# Mutations in a nanobody directed at ribosomal protein mL53

The target was the large ribosomal subunit protein mL53 from Eutheria.

Target sequence: MAAALARLGLLSVKQIRVQFCPFEKHVESTRTFLQAVSSEKVRSTNLNCSVIADVRHDGSEPCVDVLFGDGHRLLMRGAHLTAQEMLSAFASHIQARSSESEDKPDAGTGTKRR

Starting nanobody (both chains numbered sequentially): QVQLQESGGGLVQPGGSLRLSCAASGSISGILAMGWYRQPPGKQREWVATIDSQGKIEYADSVKGRFAISRDNAKNTVYLQMNDLKPEDTAVYYCNAPDIYPDSWGQGTQVTVSS

A model of the two together, with the target as the first chain:
């Protein structure tokens, strides 16, 4: 999943804030998400994207808060999501922004547009 | 894999000071959060302080104003300066990288505050 993010790149992403209480239950998926987006290969796709580890100890629920360059925000509550689900949702939002800057795919003519 | 080793504990009188060190076996510049934790006698391990890679610092209420966390990425070391120590600060102190290695704990360093 990290490799898929590195291929898509983070150019449309301004900030990724990952909040969790590291020793509480149901935080492993959120920590895994942080590790994937903070990898050198993924971060090198946009050196201006801020990746923030907001480590808490007050019982706050795990949360991923993504700010895109166009001002849109993706909020994922990690207590009930797997890392794969969160990474897939993130990748889909990146990909949708690329698709909206190009022609939409149409049925039966894929070689004409990308 | 980064291994962490605590040092600097000892026996000190109330009101005294100690400086704890957490030496890493490799670079800590890529680690987004580092923290100090402590386990008082007969109690569960509790959080003391954290410092992130951007220098944001947070403290537990019980130590605010008395303890200061810092990190020196060039020396691969995190410090905890403890001032105005109280008997309640008696504990084994541990450092940890909770964003990457939450389950990796060293031996810790014993701090004992007694008259």
């Amino acid at each position: 999943m990290a490799a898929a993010l590195a291929r898509l790149g983070l150019l449309s992403v301004k900030q990724i804030r990952v909040q969790f209480c590291p020793f509480e239950k149901h935080v492993e998926s959120t920590r895994t998400f942080l590790q994937a987006v903070s990898s050198e290969k993924v971060r090198s796709t946009n050196l201006n994207c801020s990746v923030i580890a907001d480590v808490r100890h007050d019982g706050s629920e795990p949360c991923v808060d993504v700010l895109f360059g166009d001002g849109h925000r993706l909020l994922m509550r990690g207590a009930h999501l797997t890392a794969q689900e969160m990474l897939s949702a993130f990748a889909s939002h990146i990909q949708a922004r690329s698709s909206e800057s190009e022609d939409k795919p149409d049925a039966g003519t894929g070689t004409k547009r990308r | 894999q980064v291994q962490l080793q605590e040092s600097g504990g000892g026996l000190v009188q109330p009101g005294g000071s100690l400086r704890l060190s957490c030496a890493a076996s490799g670079s800590i510049s890529g680690i987004l959060a580092m923290g100090w934790y402590r386990q008082p006698p007969g109690k569960q391990r509790e959080w003391v302080a954290t410092i992130d890679s951007q220098g944001k610092i947070e403290y537990a209420d019980s130590v605010k104003g008395r303890f200061a966390i810092s990190r020196d990425n060039a020396k691969n070391t995190v410090y905890l300066q403890m001032n105005d120590l109280k008997p309640e600060d008696t504990a084994v102190y541990y450092c940890n990288a909770p964003d990457i290695y939450p389950d990796s704990w060293g031996q810790g360093t014993q701090v004992t505050v007694s008259s």

All structures and outcomes below were predicted rather than measured, and real binding may differ.

## Candidate 1: P102G

Pro102, in the binder's CDR3 loop, rested against the target's Phe23 and Arg31. Were it replaced by glycine, the prediction ran, the target would be held far more weakly. No reliable binding pose emerged, plausibly because glycine removed both a packing surface and a restraint on the loop. The starting design remained the incumbent.

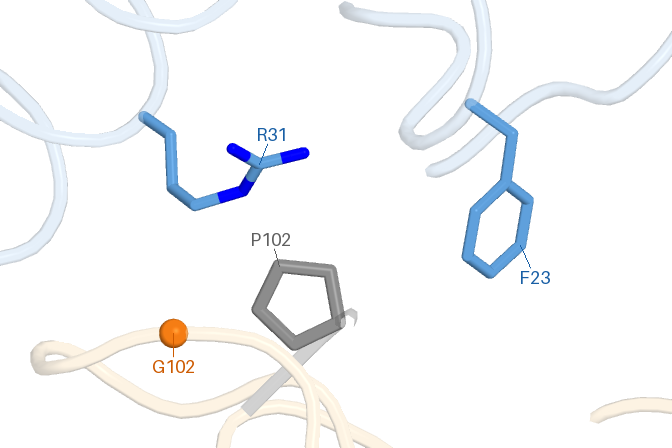
P102G laid onto the earlier pose near target Phe23 and Arg31, with the old side chain gray, the new residue orange and target residues blue. These views use one predicted model apiece and draw its polar contacts as dashes; a bond that most other predictions lack is treated as absent in the text.

## Candidate 2: P102A

The same proline, beside target Phe23 and Arg31, was changed to alanine. With P102A installed, the nanobody was predicted to be a much inferior binder. It could not be placed with confidence either, suggesting that a methyl group was no substitute for the proline ring.

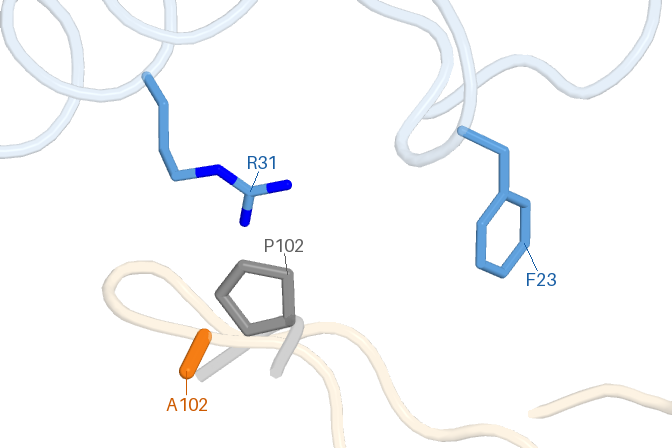
P102A beside target Phe23 and Arg31.

## Candidate 3: I100F

Ile100 in CDR3 only grazed the target's Gln35. The binder bearing I100F engaged the target more tightly in the model than the incumbent did, and took its place. Phe100 made a backbone hydrogen bond with target Arg31. Since the ring could not supply that bond, it may have helped by settling the loop against the target helix.

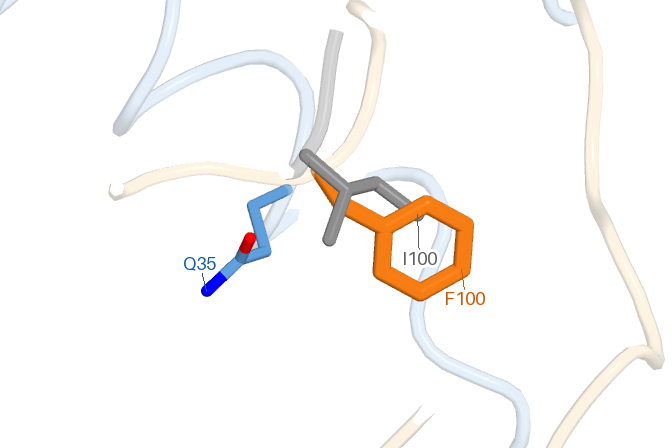
I100F beside target Gln35.

## Candidate 4: Q54W+N96Q+P98M+D99Y

Binder Gln54, in CDR2, lightly touched target Ile52. In CDR3, Asn96 brushed target Arg31, Asp99 lay against target Leu34, and Pro98 contacted target Phe20 and Val55, with a backbone hydrogen bond to Arg31. The central prediction was that these mutations together greatly weakened the interaction. No dependable pose was found. Enlarging several neighbouring residues may have crowded CDR3, but no single mutation could be blamed.

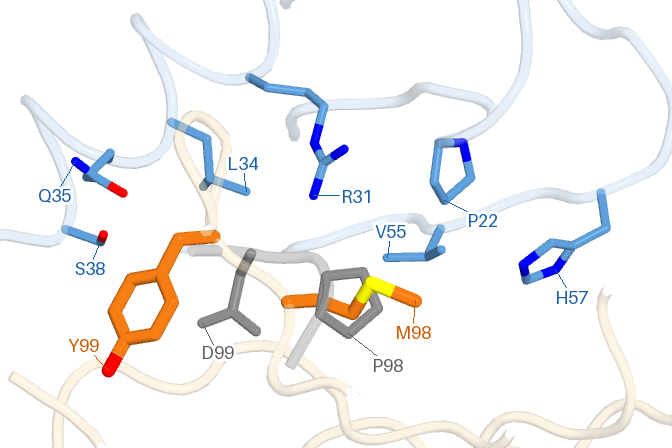
P98M and D99Y laid onto the earlier pose, near target residues including Pro22, Arg31, Leu34 and Val55.

## Candidate 5: P98Y

Tyrosine replaced binder Pro98, which met target Phe20 and Val55 and made a backbone hydrogen bond to Arg31. On the computed evidence, this was a large loss for binding. The complex had no trustworthy pose, so the idea that the larger ring did not fit in this background remained an inference.

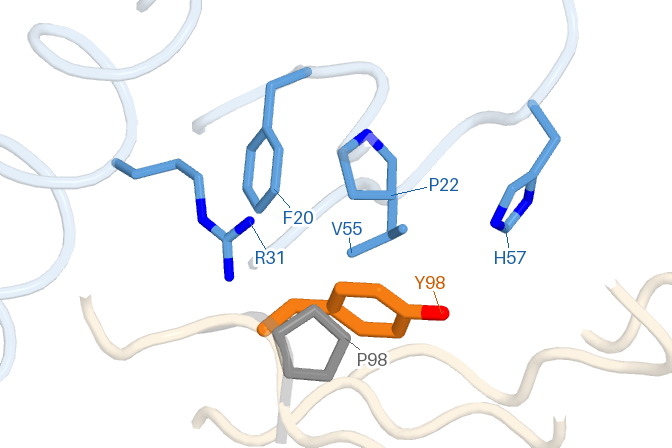
P98Y among target Phe20, Pro22, Arg31, Val55 and His57.

## Candidate 6: I31L+K56R+E58Q+P98V

Ile31 in CDR1 had no stable target contact. In CDR2, Lys56 lay near the like-charged target Arg56, and Glu58 skimmed target Val55. Binder Pro98 still met target Phe20, Val55 and Arg31. Were this set adopted, the target was expected to be held far more weakly, so the incumbent stood.

Leu31 stayed out of steady contact. The binder's Arg56 formed a salt bridge with target Asp54 while remaining near target Arg56, and Gln58 hydrogen-bonded to the backbone of target Val55. Val98 touched target Phe20, Pro22 and Val55 but lacked the bond to Arg31. Binder Ala33, Thr50 and Asn96 gained contacts, whereas Leu32 lost target Val51. These mixed changes did not explain so large a decline.

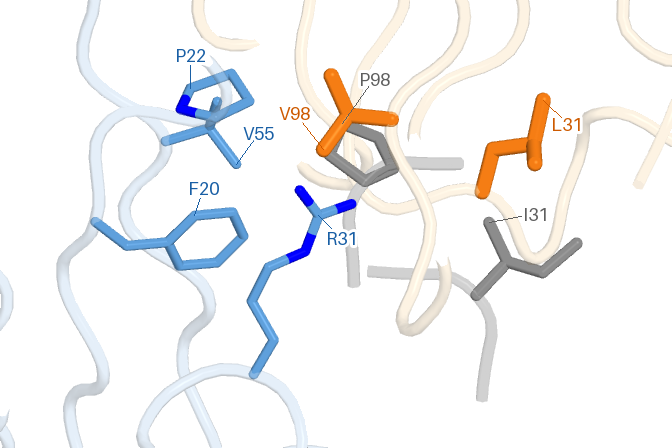
P98V and I31L with target Phe20, Pro22, Arg31 and Val55.

## Candidate 7: Q54Y

Gln54 in CDR2 made only glancing contact with Ile52, on a target strand. With Q54Y installed, the nanobody was predicted to be a superior binder, and the mutation was carried forward with I100F. Tyr54 packed against target Ile52 and hydrogen-bonded to the backbone of Val51. Elsewhere, binder Pro98 gained contact with target Phe23, and Asp99 a backbone hydrogen bond to target Arg31. Tyrosine probably suited the strand by offering both a ring for the hydrophobic side chain and a polar group for the backbone.

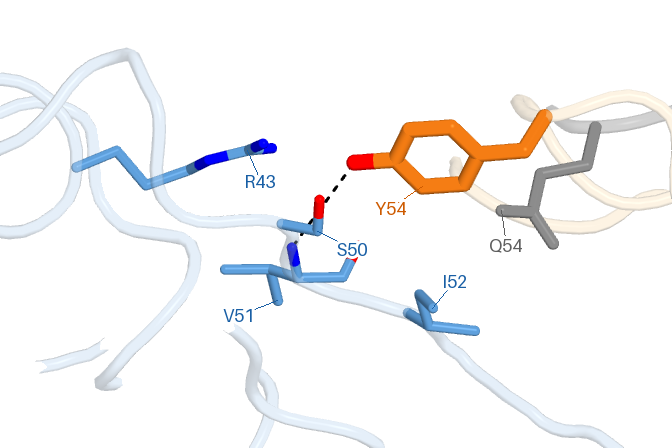
Q54Y with target Arg43, Ser50, Val51 and Ile52.

## Candidate 8: P98Y

In the new incumbent, Pro98 lay against target Pro22, Phe23 and Val55 and kept its backbone hydrogen bond to Arg31. The binder bearing P98Y was computed to engage the target less tightly than the incumbent did.

The pose shifted, and Tyr98 retained only target Pro22 and Val55. Binder Ser29, Arg45 and Tyr101 reached target Glu40, Phe23 and Glu28, respectively, while binder Tyr37, Asp99 and Phe100 lost interactions with target His57, Arg31 and Leu34. Accommodating the tyrosine apparently cost more than the new contacts returned.

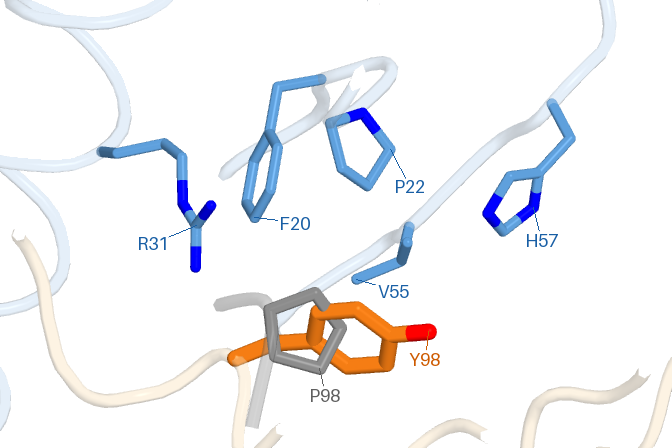
P98Y with the old binder laid onto the new pose, among target Phe20, Pro22, Arg31, Val55 and His57.

## Candidate 9: K56R

Binder Lys56 formed a salt bridge with target Asp54, close to the positive charge of target Arg56. The main point about K56R was that it weakened the predicted interaction. Arginine preserved both the attraction and the like-charge neighbour, while binder Pro98 lost contact with target Phe23. The local contacts offered no explanation, although that distant loss may have contributed.

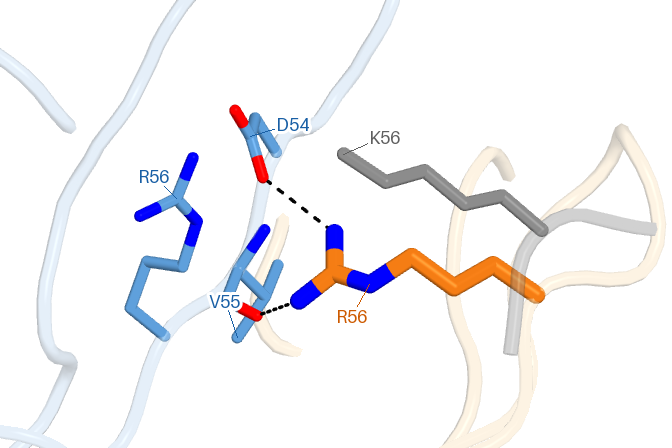
K56R with target Asp54, Val55 and Arg56.

## Candidate 10: S29F+K56R+E58Q+P98Y

Neither Ser29 in CDR1 nor Glu58 in CDR2 touched the target consistently. Binder Lys56 paired with target Asp54 near target Arg56, and Pro98 met target Pro22, Phe23, Val55 and Arg31. Judged by the prediction, the combination was a gain for binding, and all four mutations entered the incumbent.

In a shifted pose, Phe29 lay against target Glu40, Arg43, Ser44 and Leu47, and both it and Gly30 made backbone hydrogen bonds to target Arg43. Gln58 bonded to the backbone of target Val55, Tyr98 covered target Pro22 and Val55, and the binder's Arg56 scarcely reached target Asp54. Binder Phe100 gained a backbone bond to target Arg31, and Tyr101 met target Glu28. Binder Tyr37 lost its packing with target His57, and Tyr54 and Asp99 lost their bonds to target Val51 and Arg31.

Because K56R and P98Y had each been unfavourable alone, the new CDR1 contacts were a plausible source of the gain, with phenylalanine covering leucine and the aliphatic parts of charged side chains. S29F was never isolated, however, so the credit belonged to the combination.

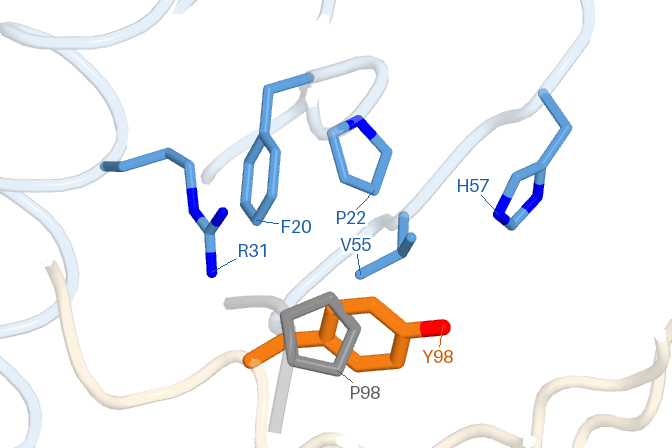
P98Y with the old binder laid onto the new pose, near target Phe20, Pro22, Arg31, Val55 and His57.

## Candidate 11: G30K+D99Y+Y101Q+D103E

Binder Gly30 made a backbone hydrogen bond to target Arg43, and Asp99 brushed target Leu34, Gln35 and Ser38. Further along CDR3, Tyr101 lay on target Glu28 and Arg31 with a backbone bond to Gln35, while Asp103 touched target Phe23 and formed a salt bridge with Arg31. Were these mutations adopted, the model indicated, the target would be held much more weakly. No credible pose remained, perhaps because anchors in CDR1 and CDR3 were disturbed at once.

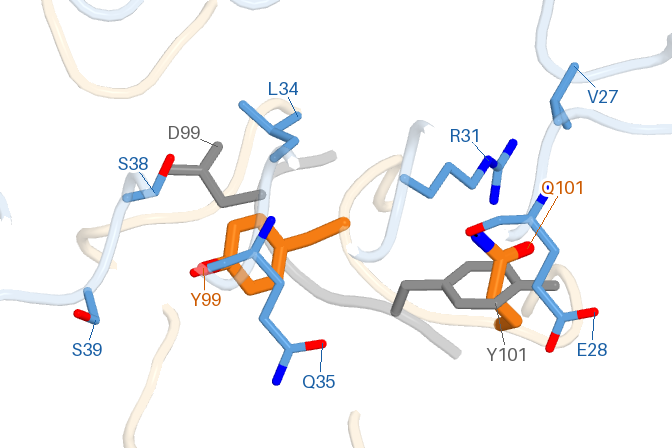
D99Y and Y101Q with target residues including Glu28, Arg31, Leu34, Gln35 and Ser38.

## Candidate 12: F100Y

Binder Phe100 made a backbone hydrogen bond to target Arg31. With F100Y installed, the nanobody was expected to prove a markedly inferior binder. Tyr100 only grazed target Arg31 and Gln35, and although Tyr98 gained a backbone bond to target Arg31, Gly30 lost its bond to target Arg43. The added hydroxyl may have displaced the loop, with effects reaching CDR1.

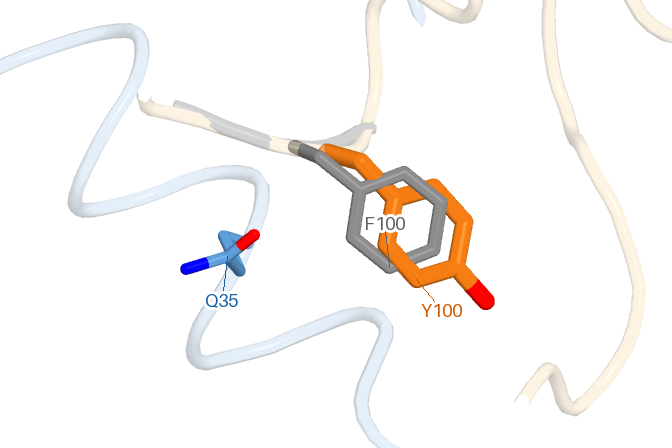
F100Y beside target Gln35.

## Candidate 13: Y101L

Binder Tyr101 spanned target Glu28 and Arg31 and made a backbone hydrogen bond to Gln35. The binder bearing Y101L was predicted to engage the target far less tightly than the incumbent did. Leu101 kept the interactions with target Arg31 and Gln35 but lost Glu28. The reach and flat face of tyrosine probably suited this charged stretch of helix better than a shorter, branched side chain.

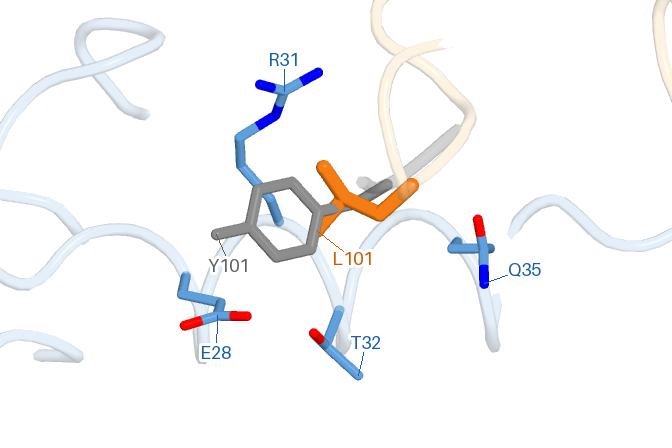
Y101L with target Glu28, Arg31, Thr32 and Gln35.

## Candidate 14: I28D+Y98R+F100Y+Y101E

Ile28 in CDR1 rested on target Glu40. In CDR3, Tyr98 met target Pro22 and Val55, Phe100 bonded to target Arg31, and Tyr101 engaged target Glu28, Arg31 and Gln35. The essential result was that this set severely weakened the modelled interaction. No pose could be assigned reliably. Acids placed beside target glutamates and a charge placed on a hydrophobic patch were likely liabilities, though F100Y alone had already been very damaging.

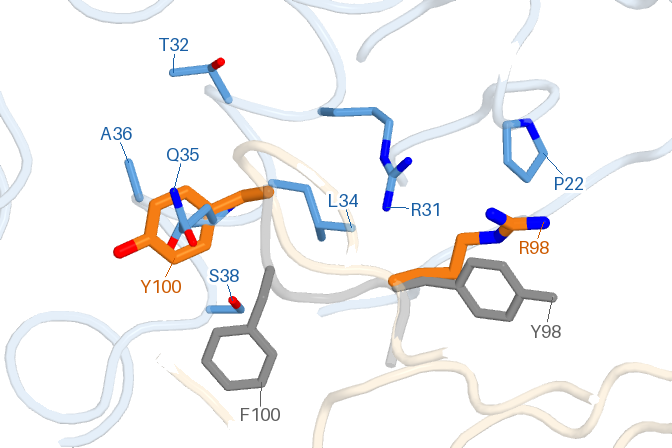
F100Y and Y98R laid onto the earlier pose, near target residues including Pro22, Arg31, Leu34 and Gln35.

## Candidate 15: A33L

Ala33 in CDR1 just reached the target's Ala53 and Val55. As computed, A33L amounted to a large loss for binding. Leu33 did pack against both residues, while binder Tyr98 gained target Phe20 and Asp99 a backbone bond to target Ser38. However, binder Trp47 and Gln58 lost their hydrogen bonds to target His57 and Val55, and Asp103 lost target Phe23. The extra bulk may have acted as a wedge.

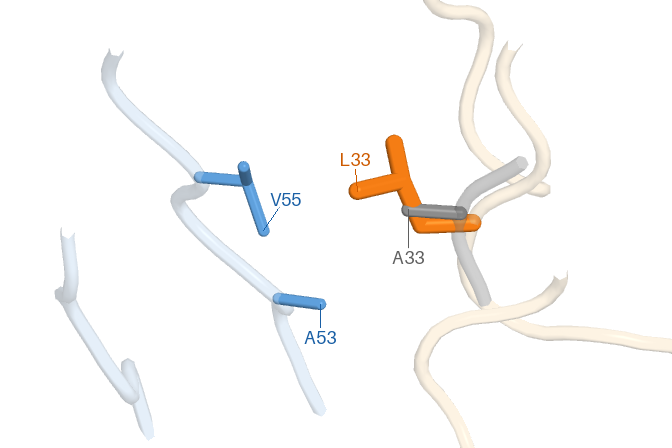
A33L with target Ala53 and Val55.

## Candidate 16: Y101G

Glycine replaced binder Tyr101, which lay across target Glu28 and Arg31 with a backbone bond to Gln35. Were Y101G adopted, the target was predicted to be held far more weakly. No convincing pose was obtained. As with leucine, loss of the aromatic ring was the likely cause, perhaps compounded by a looser loop.

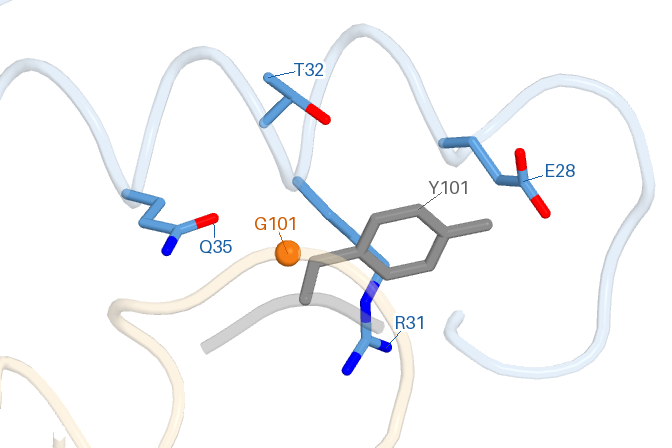
Y101G with target Glu28, Arg31, Thr32 and Gln35.

## The final design and what the target favoured

The best design was candidate 10, carrying S29F+Q54Y+K56R+E58Q+P98Y+I100F. It was predicted to bind far better than the starting nanobody, with a confidently modelled interface.

Final sequence: QVQLQESGGGLVQPGGSLRLSCAASGSIFGILAMGWYRQPPGKQREWVATIDSYGRIQYADSVKGRFAISRDNAKNTVYLQMNDLKPEDTAVYYCNAYDFYPDSWGQGTQVTVSS

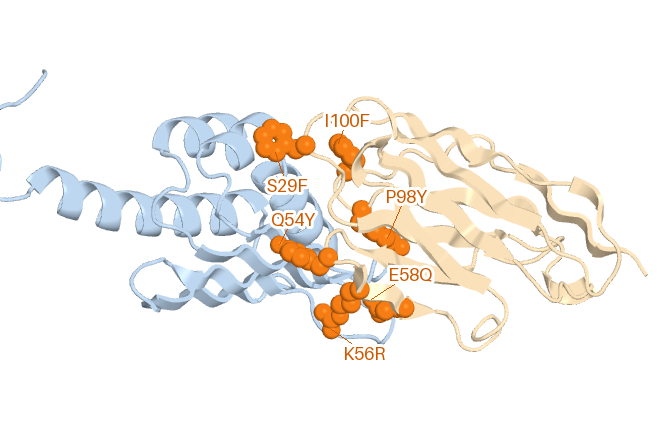
The final complex, with the target pale blue, the binder pale orange and side chains that differ from the start as orange spheres.

The predictions favoured a binder that covered the target's helices, strands and adjoining loops together. In CDR1, hydrophobic Ile28 and aromatic Phe29 met the target surface from Glu40 to Leu47, supported by backbone bonds from Phe29 and Gly30 to target Arg43. In CDR3, the preferred residues were phenylalanine at 100 and tyrosine at 101, gathered with acidic Asp103 around target Arg31. Proline at 102 was strongly preferred to glycine or alanine in the starting design.

Along the strands, the favoured design placed Leu32 against target Val51 and Ala53, Tyr54 against target Ile52, and polar Gln58 at the backbone of target Val55. Framework aromatics covered the loops, with Tyr37 and Trp105 on target Phe23 and Trp47, joined by Thr50 of CDR2, on target His57. Tyr98 covered target Pro22 and Val55 but was favoured only together with S29F+K56R+E58Q.

The predictions argued against leucine's bulk at binder position 33, a hydroxyl on Phe100, removal of the rings at 101 and 102, and either P98Y or K56R alone. Added local contacts were not enough when established ones elsewhere gave way.